Q: What is the target, and where does the binder sit?

A: The target is the mRNA interferase YafQ from Gammaproteobacteria. A nanobody is modelled against several of its strands, the adjoining loops and part of a helix.

Q: These are the sequences, each numbered sequentially, without antibody numbering.

Target: MLELELATQFKRDLKKIVKQGKDRKLIDSIVGQLQREEPLHPKHQDHNLSGNWHGYRECHITPDWLLIYKVIKDECMQLLRLSRTGSHSDLFK

Starting nanobody: EVQLLESGGGEVQPGGSLRLSCAASGFTFSSETMSWYRQAPGKQREWVSEILSGGETDYAESVKGRFTISRDNAKNTLYLQMSSLRAEDTAVYYCAKYSQLQNGNNTIHWGQGTLVTVKP

The predicted pose of the binder on its target:
Amino acid sequence: MLELELATQFKRDLKKIVKQGKDRKLIDSIVGQLQREEPLHPKHQDHNLSGNWHGYRECHITPDWLLIYKVIKDECMQLLRLSRTGSHSDLFK
Amino acid sequence: EVQLLESGGGEVQPGGSLRLSCAASGFTFSSETMSWYRQAPGKQREWVSEILSGGETDYAESVKGRFTISRDNAKNTLYLQMSSLRAEDTAVYYCAKYSQLQNGNNTIHWGQGTLVTVKP
């Protein structure tokens, strides 16, 4: 089971999403699945990112609610790093 | 072969400053996310800061406002400017480069580390 690591910006993003009335249970469920290394249902469109975000993955909590994350499996550490969450426009300007 | 060589560590008093450098070779530095990690005696290695290829940065809460990560792509060099140093910042600091596997998971290439000691 991956250890959870929250980026500073992710914590701020999450506060914004909750203030907007989004259901936190939805992202908590996806994060739990990722920590257990379970494949996400295809509707979540989990995929590798490229370009500036090379090395990161993205999935859709809902169609316009994204989670950007990185999985690190190294000799020293087994981490799920949560980097950003929010709408396309908020994350990709 | 990926090589990362940290330098700039040393002994400093509380409140002091140090600048760490990491000379990189064996890969296209400008296209990679780079990170600093640290490991205090008896503790697990922990993430400190990260800089994306496009220059976006993020920091652990414990160092935000005191540490600044930067990169010079022309020199293939990663930097960590540390200020307002505290005893709890004492650690070996590691430069890190990620390698993404086909399954999307990342492994890490580590430098040798540079020791930062903040004396009480």

How are variants judged?

A: Structures and outcomes alike come from computed predictions, not measurements. Each variant carries swaps in the nanobody and is compared with the parent, the best design so far.

Q: What does E32T/N105H do?

A: E32 in CDR1 grazes target H54, and N105 in CDR3 rests on target V71 and K73. The variant ranks worse. H105 keeps both contacts while T32 has no steady partner, and either swap could be responsible.

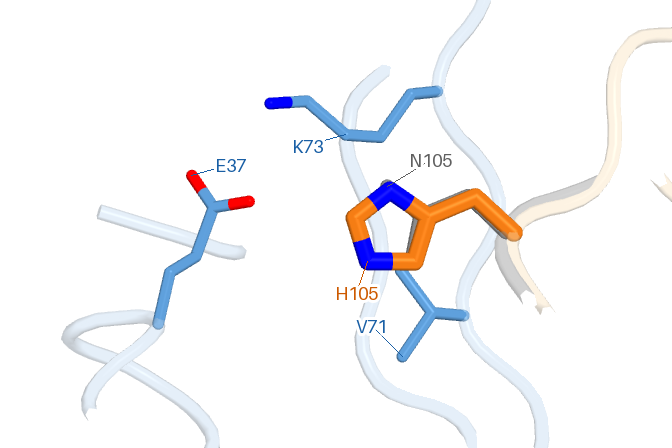
N105H, with the old side chain gray, the new one orange, and target E37, V71 and K73 blue. In every panel, a dashed line is a polar contact in that particular model; a bond that most other predictions lack is treated as absent in the text.

Q: And G104V?

A: G104 in CDR3 brushes target N48, G55, R57 and V71. The variant is predicted to bind far worse and cannot be placed reliably. The loop may need glycine's small size or flexibility.

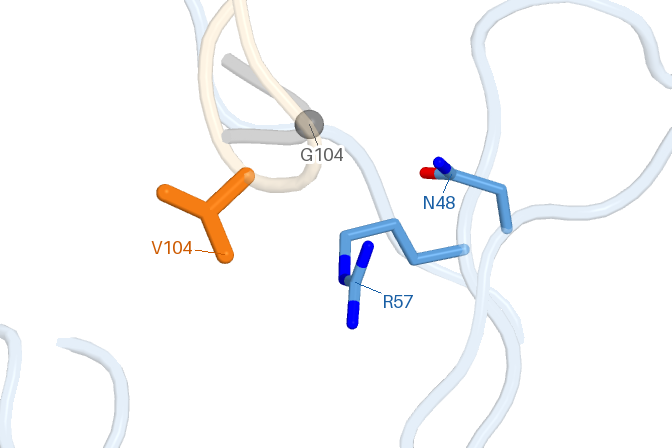
G104V beside target N48 and R57.

Q: What about N105D?

A: N105 lies against target V71 and K73. This swap is predicted to boost binding and is carried forward. Aspartate keeps those contacts and adds a salt bridge to K73, which probably outweighs repulsion from nearby target E37.

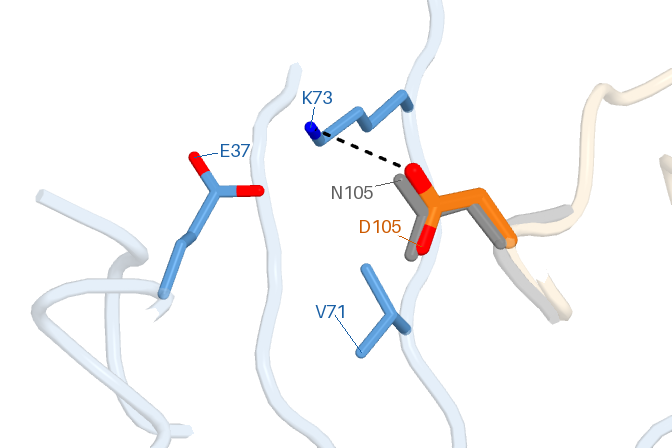
N105D with target E37, V71 and K73.

Q: How does T33E fare?

A: T33 in CDR1 lightly touches target N52, H54, Y56 and K70. The variant ranks about level, so the parent stays. E33 hydrogen-bonds to Y56 and pairs with K70, but binder E50 loses its own K70 bridge, suggesting an even trade.

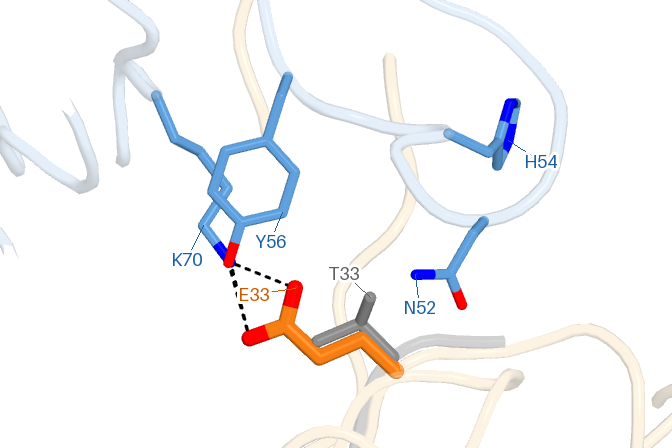
T33E with target N52, H54, Y56 and K70.

Q: And E50I/D105F?

A: E50 in CDR2 hydrogen-bonds to target Y56 and forms salt bridges with target K70 and R81, while D105 pairs with target K73. The variant ranks far worse, with no dependable pose. Removing both charges is a plausible cause, though their shares are unknown.

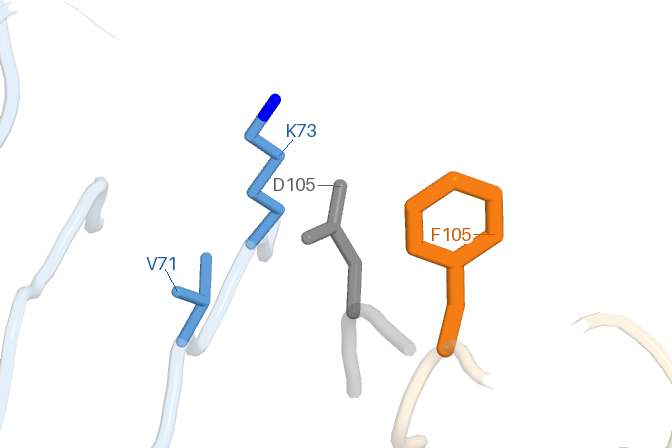
D105F laid onto the parent's pose, with target V71 and K73.

Q: What happens with T33Q/Q100N?

A: T33 skims the target around Y56, and Q100 in CDR3 hydrogen-bonds to the backbone of target G55. Predicted binding is about unchanged, and neither swap is kept. Q33 bonds to target K70 and the N52 and H54 backbones, while the shorter N100 loses its bond, so the effects may cancel.

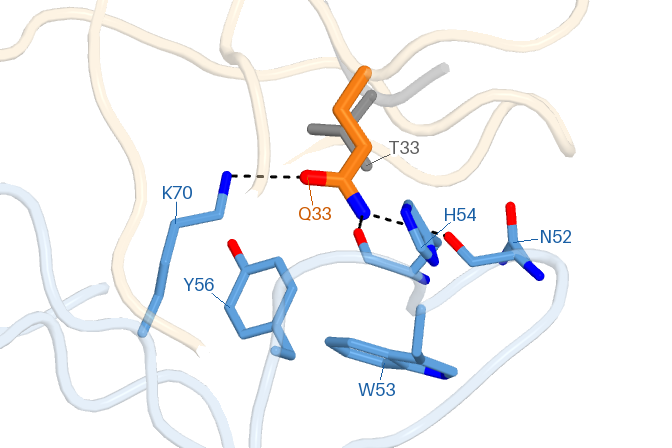
T33Q with target N52, W53, H54, Y56 and K70.

Q: And Y98D?

A: Y98 in CDR3 leans on target I72 and hydrogen-bonds to target R81. The variant is expected to be a far weaker binder. D98 gains a salt bridge to target K70, which apparently cannot replace the ring's packing against I72.

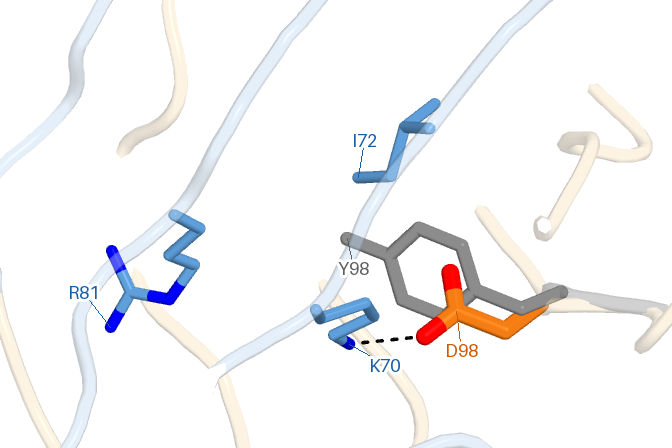
Y98D with target K70, I72 and R81.

Q: What about E56K/Q100H?

A: Binder E56 in CDR2 has no steady contact, and Q100 bonds to target G55. The variant ranks about the same and is set aside. K56 sits near the like charge of target R84, and H100 trades the bond for contact with target H54 as well as G55. Both positions seem tolerant.

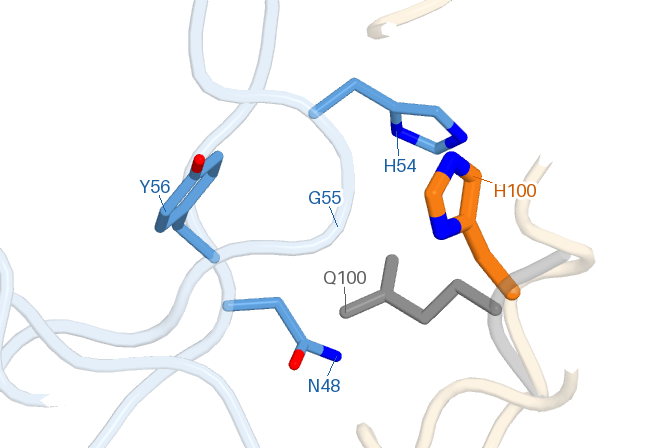
Q100H with target N48, H54, G55 and Y56.

Q: How does L52W do?

A: Binder L52 in CDR2 nestles against target W53 and Y56. The variant is a poorer predicted binder. Tryptophan also reaches target N52, but binder D58 and Q100 lose bonds to the target backbone, perhaps because its bulk shifts the fit.

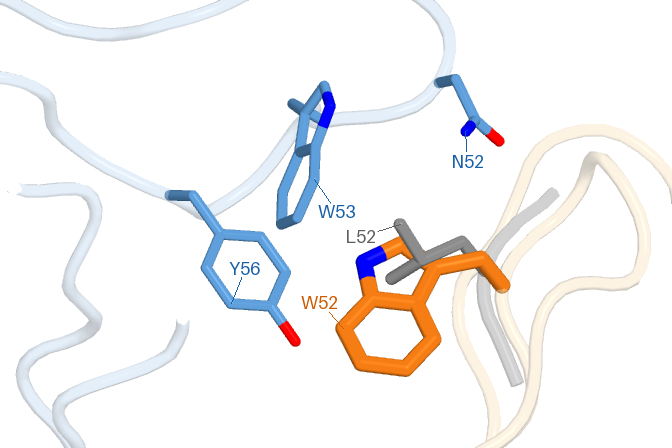
L52W with target N52, W53 and Y56.

Q: And E56D?

A: Binder E56 lacks a lasting partner. Predicted binding stays much the same, and so does the parent. D56 only grazes target N52, as might be expected at the periphery, although binder E50 loses its bridge to target K70.

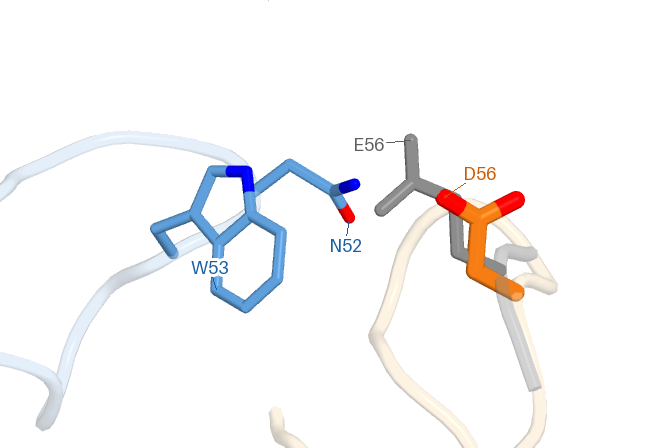
E56D near target N52 and W53.

Q: What does N106D do?

A: N106 in CDR3 rests on target K70. Its side chain bonds to the backbone of target G55 and V71, and its backbone pairs with V71 and K73. The swap is predicted to diminish binding greatly. D106 keeps the backbone pairing and forms a salt bridge with K70, but the side-chain hydrogen bonds vanish, probably because aspartate cannot donate them.

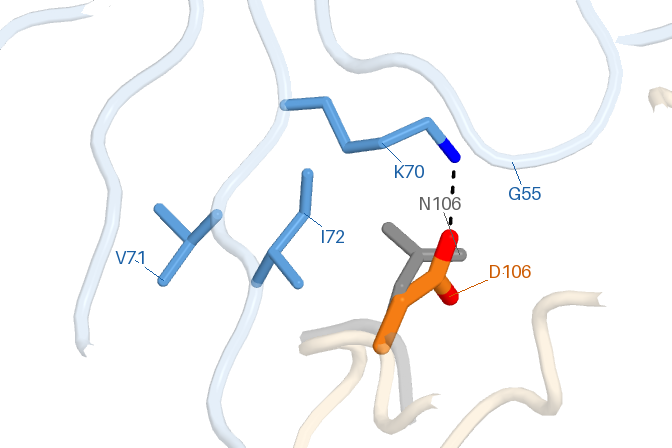
N106D with target G55, K70, V71 and I72.

Q: And L52E?

A: Binder L52 covers target W53 and Y56. This variant ranks far worse. Glutamate keeps only the W53 contact, and a charge probably suits this aromatic patch poorly.

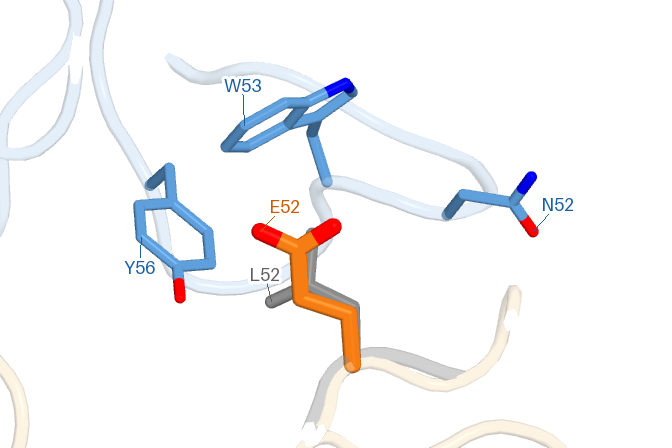
L52E with target N52, W53 and Y56.

Q: What about E50M/Q100N?

A: E50 links target Y56, K70 and R81, and Q100 bonds to target G55. The variant is predicted to bind far worse, and its placement is uncertain. Q100N is tolerated alongside T33Q, so suspicion falls on losing E50, although no variant changes it alone.

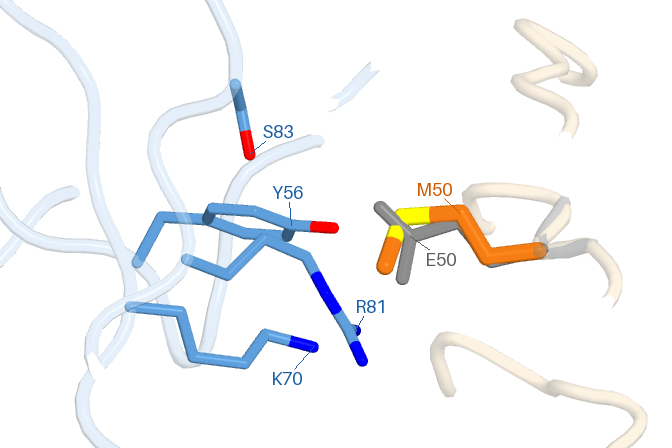
E50M laid onto the parent's pose, with target Y56, K70, R81 and S83.

Q: And E32L?

A: E32 just reaches target H54. The variant ranks worse. Leucine touches H54 just as faintly, so the contacts do not explain the drop.

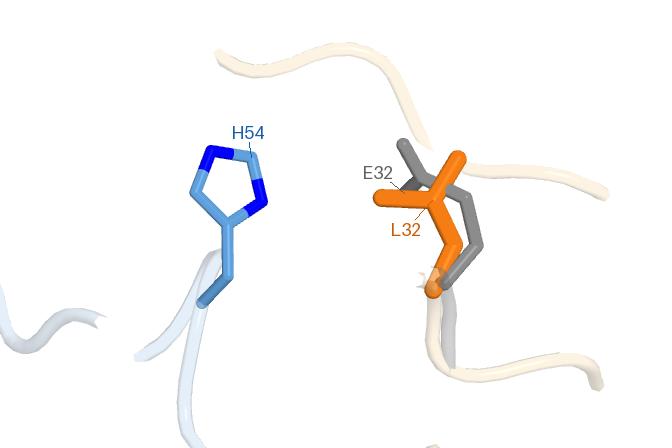
E32L beside target H54.

Q: How does T33I/I108P fare?

A: T33 sits loosely near target Y56, and I108 in CDR3 lies on target I72 and D74. The variant is a better predicted binder and becomes the parent. I33 presses against target W53 and Y56, while P108 keeps the old contacts. Isoleucine may suit the aromatic patch and proline may stiffen the loop, but neither effect is isolated.

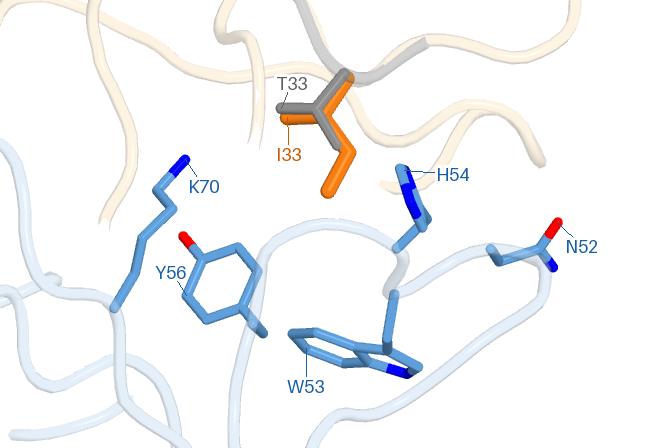
T33I with target N52, W53, H54, Y56 and K70.

Q: And S53Y/N106T?

A: Binder S53 in CDR2 hydrogen-bonds to target N52, and N106 to the backbone of target G55 and V71. The variant is expected to be a much weaker binder. Y53 lies on target G51 and N52 without the bond. T106 still holds V71, but both it and binder Q100 lose their bonds to G55. These losses probably matter, though either swap could dominate.

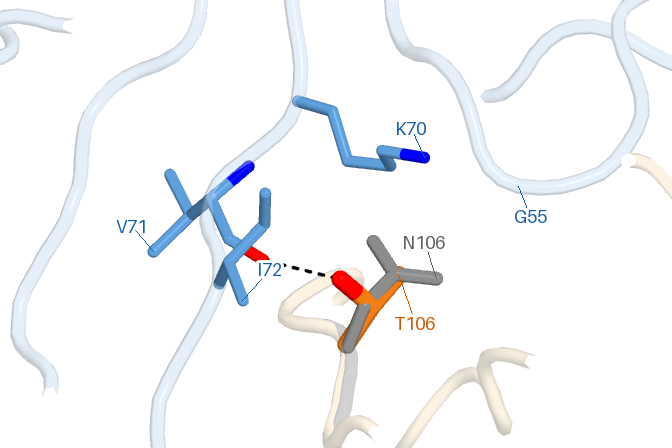
N106T with target G55, K70, V71 and I72.

Q: What about Y59F?

A: Y59 in CDR2 bonds to target T8 through its own backbone. The variant ranks about level and is not kept. F59 makes the same bond, which needs no ring hydroxyl.

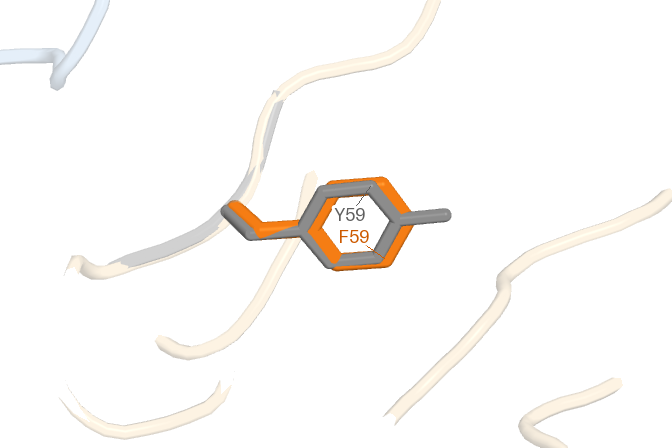
Y59F, with no target residue close enough to draw.

Q: And Y98F?

A: In this parent, Y98 rests on target K70 and I72 and no longer bonds to target R81. The variant is predicted to bind better and becomes the parent. F98 keeps only the I72 contact, so no new contact explains the gain. Shedding a hydroxyl with no target partner may make the ring easier to bury.

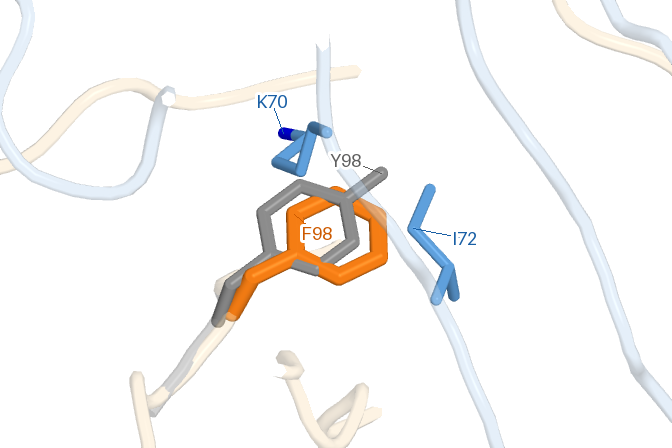
Y98F with target K70 and I72.

Q: Which design is best overall?

A: The one carrying T33I/Y98F/N105D/I108P, which ranks far better than the start and has a confidently predicted interface.

Final nanobody: EVQLLESGGGEVQPGGSLRLSCAASGFTFSSEIMSWYRQAPGKQREWVSEILSGGETDYAESVKGRFTISRDNAKNTLYLQMSSLRAEDTAVYYCAKFSQLQNGDNTPHWGQGTLVTVKP

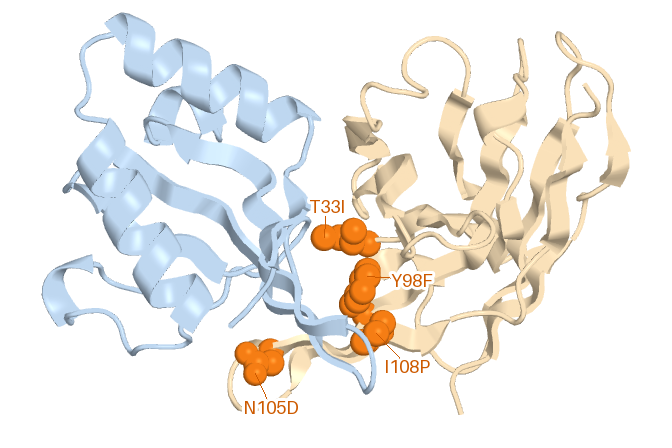
The final complex, with the target pale blue, the binder pale orange and side chains that differ from the start as orange spheres.

Q: What does this target want from a binder?

A: The predictions favor acidic side chains at particular places along its basic strands: binder E50 facing target K70 and R81, and binder D105 facing target K73. They favor medium-sized nonpolar residues, binder I33 and L52, at the target's W53 and Y56 patch, and a plain aromatic ring at binder 98 against target I72, with P108 alongside. In CDR3 they also favor glycine at 104 and an asparagine at 106 that bonds to the target backbone.

They disfavor acids at binder 52, 98 and 106, extra bulk at 52 or 104, and replacing E32 or, probably, E50. Binder positions 56, 59 and 100 appear more forgiving. A new salt bridge is not enough when it costs good packing or hydrogen bonds to the backbone.